# Editing a nanobody against 6-carboxy-5,6,7,8-tetrahydropterin synthase

A loop proline marks this site on 6-carboxy-5,6,7,8-tetrahydropterin synthase from the Terrabacteria group, and several aromatic side chains of the starting nanobody gather around it. All structures and binding outcomes here are computed, and none has been measured.

Target: MSRYRLTVRRHFSAAHHLRNYDGKCAHLHGHNYKIEITVTGDELDDCGMLMDFGQLKQICDQVLDQYDHAYLNDLPEFVNINATSENIAACIFRQIACALPDDGVHLDQVKLYETDDSAVTYRED

Starting nanobody: DVQLQESGGGLVQAGGSLRLSCAASGSTSKIYTMGWWRQAPGKEREFVARISSDGNTELADSVKGRFTISIDSAENTLALQMNRLKPEDTAVYYCFATAAFYYWGQGTQVTVSS

Predicted complex (target, then binder):
């Protein structure tokens, strides 16, 4: 397992509704999502960092900007599946993993808070 | 970044066929989904078809049995074969790809006359 794990916290606001669902979430509504993004690795750079936190935040923000102030049902990934917190977390994970530089730093997990009391953690092996 | 270029649109009679192509260039090795959306005048953009890197395909109900999506992985070229075209298939067809971001082509016009 990797020696270091770095976590940054971000947020974004988005709207959605759930299709084929009988609760309040079947109507258009919004959330202020909080998200923790964790990367891992073993090798520090010449400055003693696994990765600059500013750089990591910038990469995350570039991906999250696509979700922020968006109607999630209109995003390509959510045409045929509901924009549940589980599916949102998985989509964000894959996009951030694609955006990370190829230099020994790997995306470990994404933890998405729908509210302060409810979160989904998504990982891939 | 990824650039997408559509081709193959045009005017065709109802019942006819067209084949759309979309060439992907740039940082294409990280693309995990490609597909097609369309937009008719005065309507919202709608999903047509997609194909994932594992070869799984998905088509909108309105085009199942008439349209086929495929990819030439050697050329990074996406194709949409459209058979038995109807006037309601008239739209601008947009290629899309998903990697770190969602990427869209400029669109190609398909017009089906009766």
């Amino acid at each position: 397992m990797s020696r270091y794990r770095l976590t940054v916290r971000r947020h974004f606001s988005a709207a959605h509704h759930l299709r084929n669902y009988d609760g309040k979430c079947a109507h258009l509504h919004g959330h202020n999502y909080k998200i923790e993004i964790t990367v891992t690795g073993d090798e520090l750079d010449d400055c003693g960092m696994l990765m600059d936190f500013g750089q990591l935040k910038q990469i995350c923000d570039q991906v999250l900007d696509q979700y922020d102030h968006a109607y999630l049902n209109d995003l390509p990934e959510f045409v045929n599946i509901n924009a549940t917190s589980e599916n949102i977390a998985a989509c964000i994970f894959r996009q951030i993993a694609c955006a990370l530089p190829d230099d020994g730093v790997h995306l470990d997990q994404v933890k998405l808070y729908e509210t302060d009391d409810s979160a989904v953690t998504y990982r891939e092996d | 970044d990824v650039q997408l270029q559509e081709s193959g649109g045009g005017l065709v009679q109802a019942g006819g066929s067209l084949r759309l192509s979309c060439a992907a260039s740039g940082s294409t090795s990280k693309i995990y989904t490609m597909g097609w959306w369309r937009q008719a005048p005065g309507k919202e953009r709608e999903f047509v078809a997609r194909i994932s890197s594992d070869g799984n395909t998905e088509l909108a109900d309105s085009v199942k049995g008439r349209f086929t999506i495929s990819i030439d992985s050697a050329e990074n070229t996406l194709a949409l074969q459209m058979n038995r075209l109807k006037p309601e298939d008239t739209a601008v067809y947009y290629c899309f790809a998903t990697a770190a971001f969602y990427y869209w082509g400029q669109g190609t016009q398909v017009t089906v006359s009766s």

Numbering is sequential along each chain, with no antibody scheme. The proline is target Pro76. Each mutant is built from and compared with the reference, the best design so far.

## E58D and F101L

The binder's Glu58 (CDR2) hydrogen-bonds to target Asn80, and its Phe101 (CDR3) lies against target Gln62 and Gln66. What is the net effect of E58D and F101L on predicted binding?

There is essentially none, so the reference stays. Asp58 keeps the hydrogen bond, while Leu101 packs only against target Gln66. Both smaller side chains seem adequate.

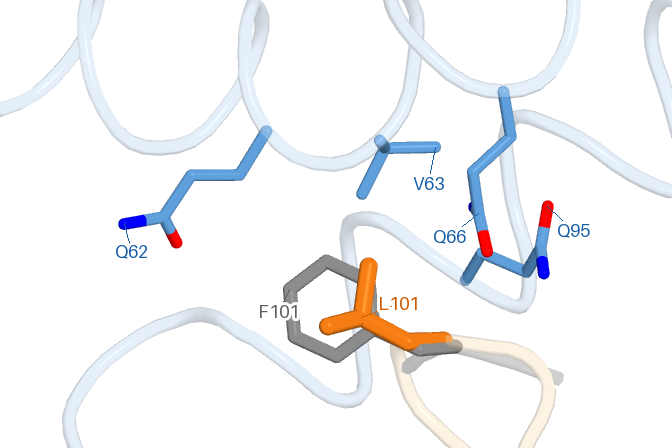
F101L beside target Gln62 and Gln66, with the old side chain gray, the new one orange and target residues blue. Each close-up shows one of several predicted models, with close polar atoms joined by dashes; the description keeps to bonds found in a majority of the models.

## Y32M and E58D

Binder Tyr32 (CDR1) rests on target Arg94 and Cys98, while binder Glu58 bonds to target Asn80. Do Y32M and E58D strengthen binding?

Yes, predicted binding improves, and this mutant becomes the reference. Both positions keep their partners. Flexible methionine may fit the helix surface better, though neither edit is tested alone.

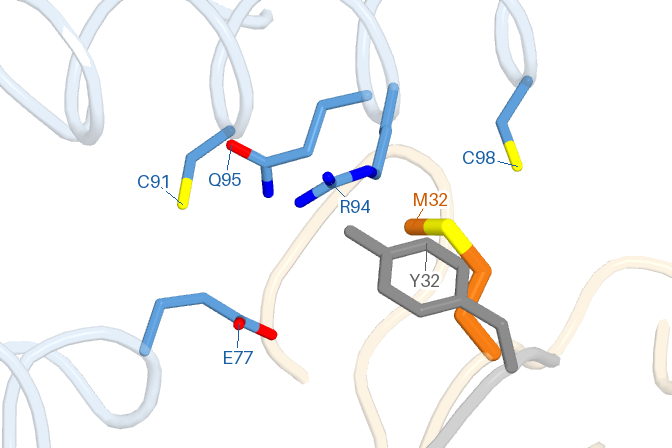
Y32M beside target Arg94 and Cys98.

## M32E and R50M

Binder Met32 covers target Arg94 and Cys98, and binder Arg50 (CDR2) hydrogen-bonds to the backbone of target Pro76. What follows from M32E and R50M?

Predicted binding falls sharply, and no reliable complex emerges. Burying a charge against the cysteine may be costly, and methionine cannot make arginine's hydrogen bond.

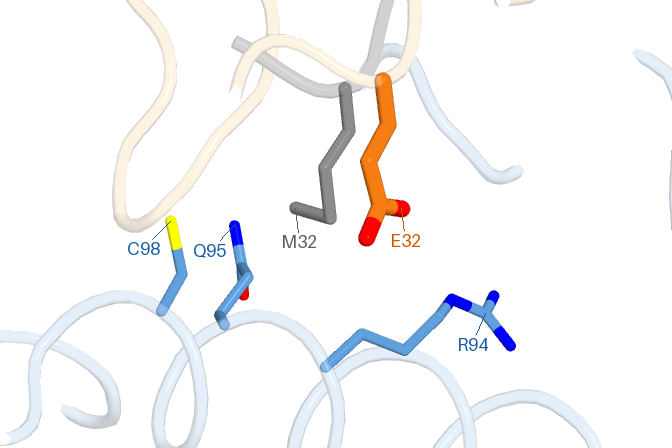
M32E beside target Arg94, Gln95 and Cys98.

## D58E and A99V

Binder Asp58 bonds to target Asn80, and binder Ala99 (CDR3) grazes target Gln95 and Cys98. What is the net effect of D58E and A99V?

The prediction is a large loss, with the pose left uncertain. The starting design accommodates Glu58, so suspicion falls on valine, whose branching may disturb CDR3.

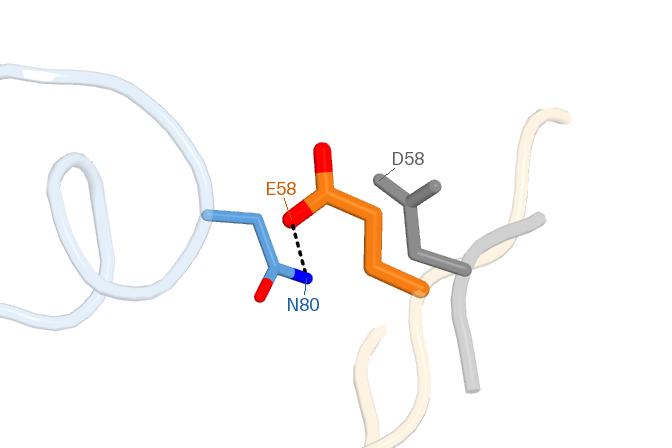
D58E beside target Asn80.

## T33A and F101A

Binder Thr33 (CDR1) brushes target Glu77, and binder Phe101 covers target Gln62, Val63 and Gln66. Do T33A and F101A strengthen binding?

No, predicted binding is far weaker. Ala33 makes no lasting contact, Ala101 hardly reaches the target, and binder Asp58 loses its hydrogen bond. A methyl group is probably too small to cover target Val63.

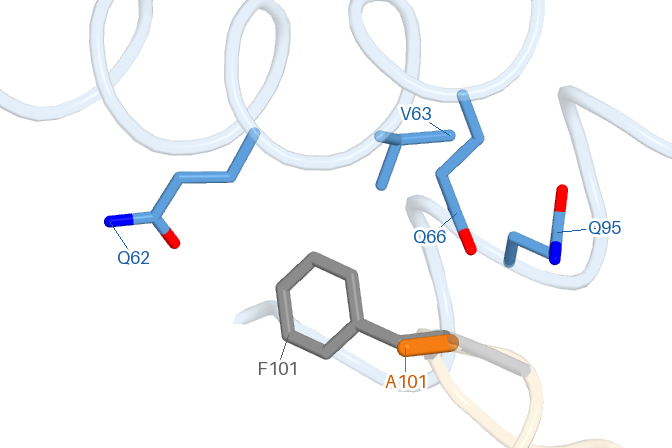
F101A beside target Gln62, Val63 and Gln66.

## T33N and A100F

Binder Thr33 skims target Glu77. Binder Ala100 (CDR3) sits against target Cys98 and Ala99, with backbone hydrogen bonds to target Gln66 and Gln95. What do T33N and A100F mean for binding?

Modelled binding is greatly reduced. With no dependable pose, the effects of the added ring and the asparagine cannot be separated.

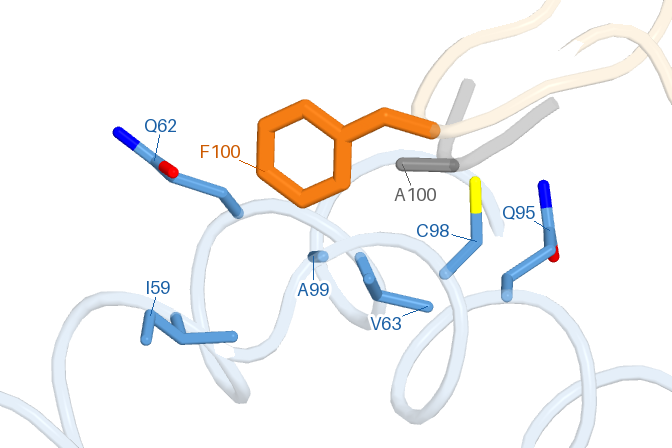
A100F beside target Val63, Cys98 and Ala99.

## K30R and F101G

Binder Lys30 (CDR1) lightly touches target Cys98, and binder Phe101 covers target Gln62, Val63 and Gln66. What is the net result of K30R and F101G?

A large loss is predicted, with no settled pose. Arginine keeps the charge, so glycine is the likelier cause: it removes the packing and may loosen CDR3.

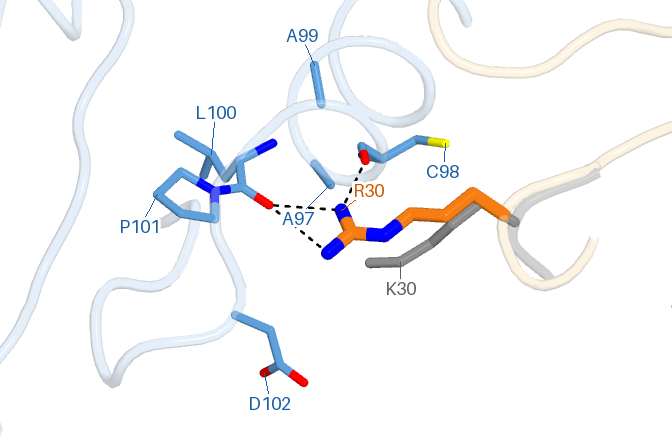
K30R beside target Cys98 and Asp102.

## A99D and Y102W

Binder Ala99 grazes target Gln95 and Cys98. Binder Tyr102 (CDR3) lies against target Gln66, Leu75, Pro76 and Glu77. Do A99D and Y102W strengthen binding?

No, predicted binding weakens. Trp102 also reaches target Tyr67, but binder Met32 and Ala100 each lose a packing partner. Asp99 still makes only glancing contact, so its charge may go uncompensated.

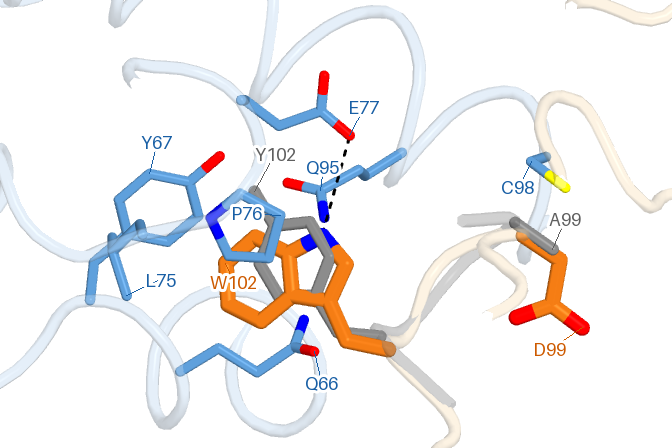
Y102W and A99D beside target Tyr67, Pro76 and Gln95.

## M32W and R50W

Binder Met32 rests on target Arg94 and Cys98, and binder Arg50 bonds to the backbone of target Pro76. How do M32W and R50W affect binding?

Computed binding is reduced. Trp32 adds packing against target Gln95 and a hydrogen bond to target Glu77, while Trp50 gives up arginine's bond and just skims target Asn80. The contacts alone do not explain the loss.

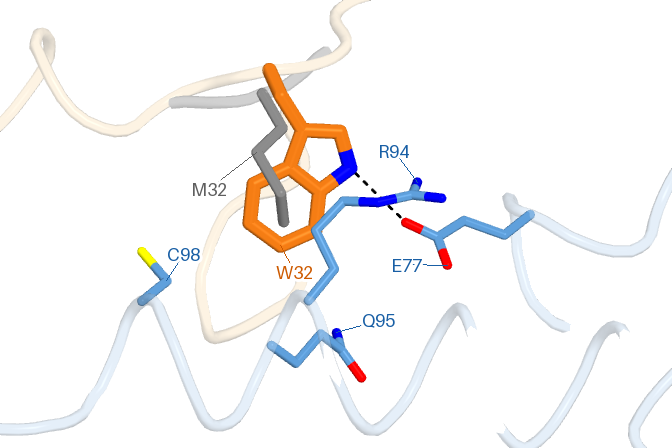
M32W beside target Glu77, Arg94 and Cys98.

## T33L, A99M and Y102G

Binder Thr33 and Ala99 touch the target only lightly, whereas binder Tyr102 spans target Gln66 and the Pro76 loop. What is the net effect of T33L, A99M and Y102G?

Predicted binding drops steeply, and the placement is unreliable. Two larger side chains and a flexible glycine may together distort the binding loops.

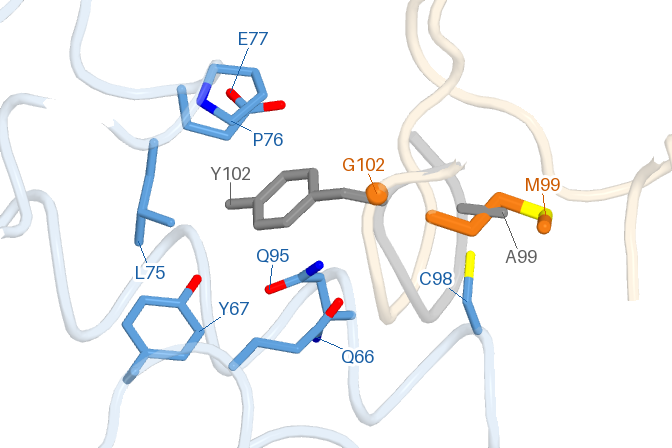
Y102G and A99M laid onto the earlier design's pose, beside target Gln66, Pro76 and Gln95.

## F96A, F101L and Y102G

Binder Phe96 (CDR3) and Tyr102 both meet target Pro76, and binder Phe101 covers target Val63. Do F96A, F101L and Y102G strengthen binding?

No, expected binding is much weaker, with no credible pose. Aromatic rings pack well against proline, and removing two at once plausibly undoes that patch.

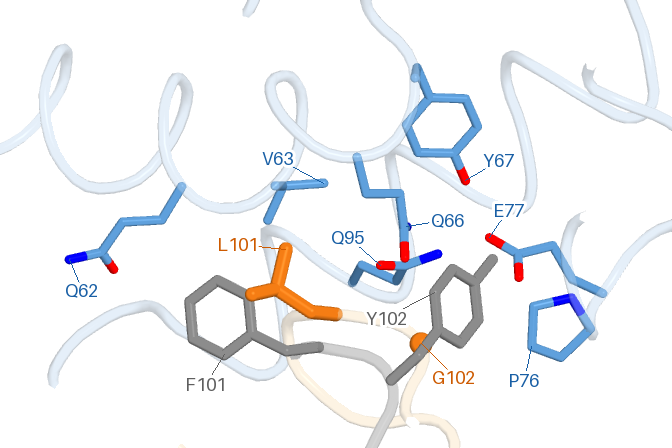
Y102G and F101L beside target Val63, Gln66 and Pro76.

## S52T and T98I

Binder Ser52 (CDR2) has no steady partner, and binder Thr98 (CDR3) brushes target Pro76, Glu77 and Gln95. What follows from S52T and T98I?

Predicted binding is enhanced, giving a new reference. Ile98 packs against target Glu77, although binder Arg50 loses its hydrogen bond. Thr52 still lacks a partner, so the added nonpolar surface of isoleucine is the likelier contributor.

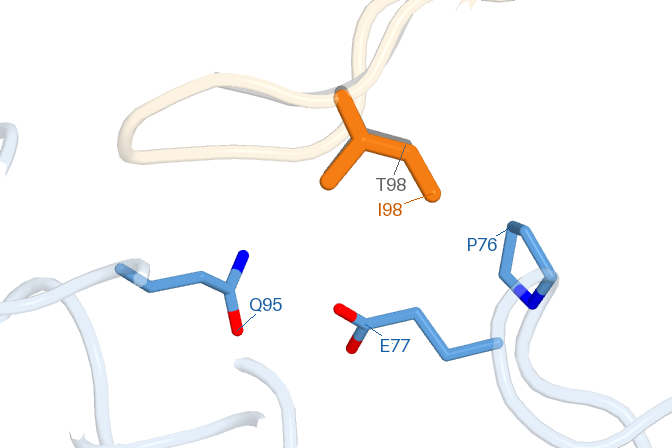
T98I beside target Pro76, Glu77 and Gln95.

## F101G and Y102D

Binder Phe101 and Tyr102 together cover the target from Gln62 and Val63 across to the Pro76 loop. What is the net effect of F101G and Y102D?

A large loss is predicted, and no trustworthy complex forms. Both rings are gone, and aspartate may be repelled by target Glu77.

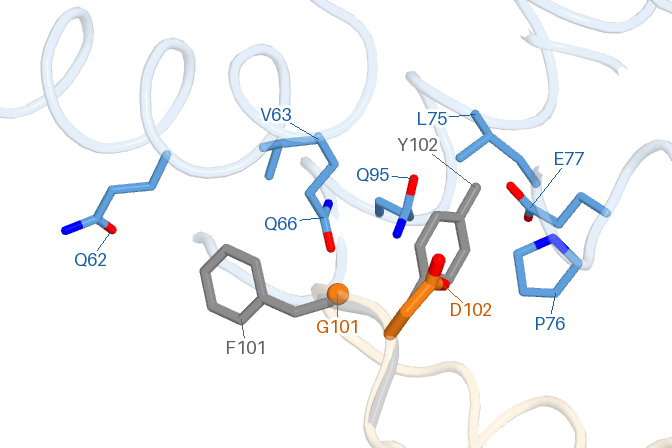
Y102D and F101G laid onto the earlier design's pose, beside target Val63, Gln66 and Glu77.

## N56E, A99G and A100F

Binder Asn56 (CDR2) makes no lasting contact. Binder Ala99 grazes target Gln95 and Cys98, and binder Ala100 packs against target Cys98 and Ala99. Do N56E, A99G and A100F strengthen binding?

No, modelled binding is far weaker, and the pose is unresolved. Glycine may leave CDR3 too mobile to seat the ring.

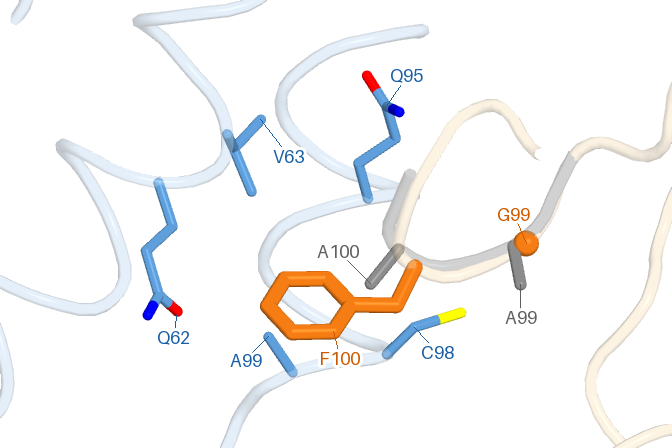
A100F and A99G beside target Val63, Gln95 and Cys98.

## R50H and Y102S

Binder Arg50 now only skims the target's Pro76 loop, while binder Tyr102 packs against it and bonds to target Gln66 through its backbone. What do R50H and Y102S mean for binding?

Predicted binding is about the same, so the reference stays. His50 remains peripheral, and Ser102 loses the packing but keeps the backbone bond. The tyrosine ring appears dispensable here.

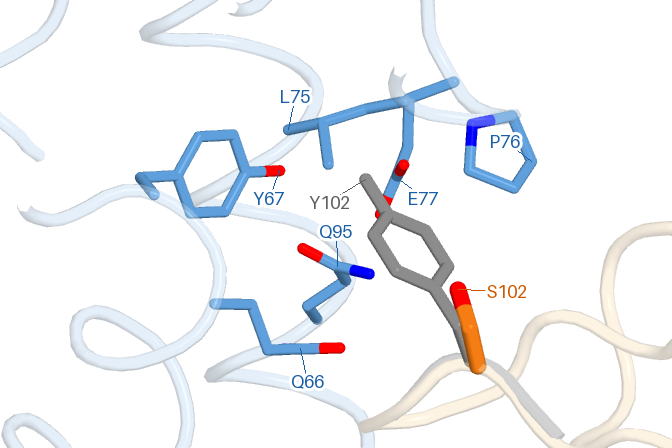
Y102S beside target Gln66, Pro76 and Glu77.

## N56E, A100F and F101L

Binder Asn56 has no steady partner, binder Ala100 meets target Gln95, Cys98 and Ala99, and binder Phe101 covers target Gln62, Val63 and Gln66. What is the net effect of N56E, A100F and F101L?

A gain is predicted, and this mutant becomes the reference. Phe100 gives up a backbone bond but packs against target Ile59, Gln62, Val63 and Ala99, a largely nonpolar patch suited to a ring. Leu101 keeps phenylalanine's partners, and Glu56 finds none. Given the earlier A100F losses, the ring may need Ala99 or the smaller Leu101 beside it on the binder.

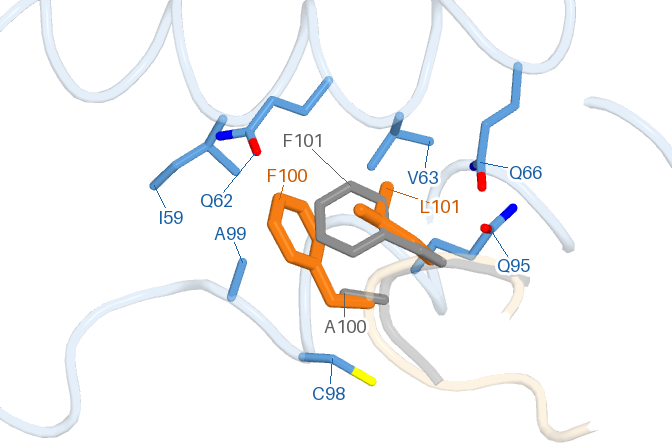
A100F and F101L beside target Ile59, Gln62, Val63 and Ala99.

## I98L and F100S

Binder Ile98 lies against target Glu77, and binder Phe100 fills the patch around target Ile59 and Val63. Do I98L and F100S strengthen binding?

No, predicted binding is much weaker. Leu98 adds contact with target Gln95, and Ser100 restores the backbone bond to it, but neither Ser100 nor binder Leu101 packs against target Val63. Lost nonpolar packing is the probable cause.

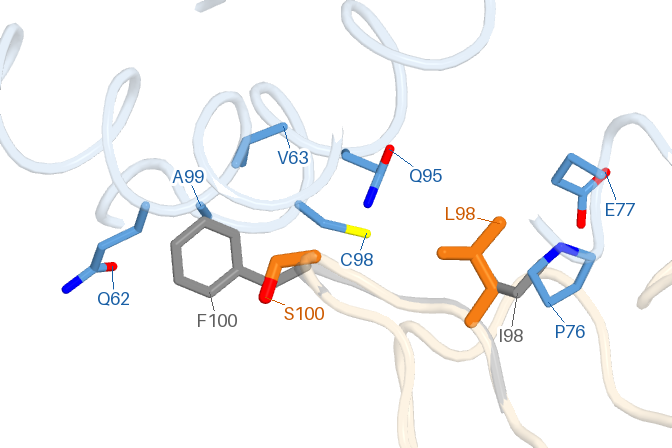
F100S and I98L beside target Val63, Glu77 and Gln95.

## What this target wants from a binder

The best design carries Y32M, S52T, N56E, E58D, T98I, A100F and F101L. Its predicted binding is far better than that of the start, and its modelled interface is moderately confident.

Final nanobody: DVQLQESGGGLVQAGGSLRLSCAASGSTSKIMTMGWWRQAPGKEREFVARITSDGETDLADSVKGRFTISIDSAENTLALQMNRLKPEDTAVYYCFAIAFLYYWGQGTQVTVSS

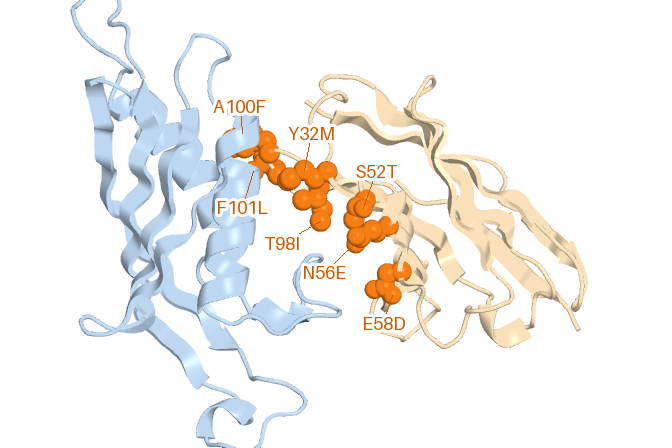
The final complex, with the target pale blue, the binder pale orange and side chains that differ from the start as orange spheres.

The predictions favor nonpolar cover for the target's helices: binder Phe100 and Leu101 around target Ile59, Gln62 and Val63, and binder Met32 over target Arg94, Gln95 and Cys98. Along the target loop, they favor binder Ile98 against Glu77 and an acidic residue at binder position 58 bonding to Asn80. Binder Trp37, Phe96, Tyr102 and Trp104 surround target Pro76, although position 102 can also take serine, which keeps the backbone bond to target Gln66.

The predictions weigh against alanine or glycine at binder position 101, serine at 100, glycine or aspartate at 102, glutamate or tryptophan at 32, and replacing binder Thr33 or Ala99. Every mutant combines edits, so each of these preferences remains an inference.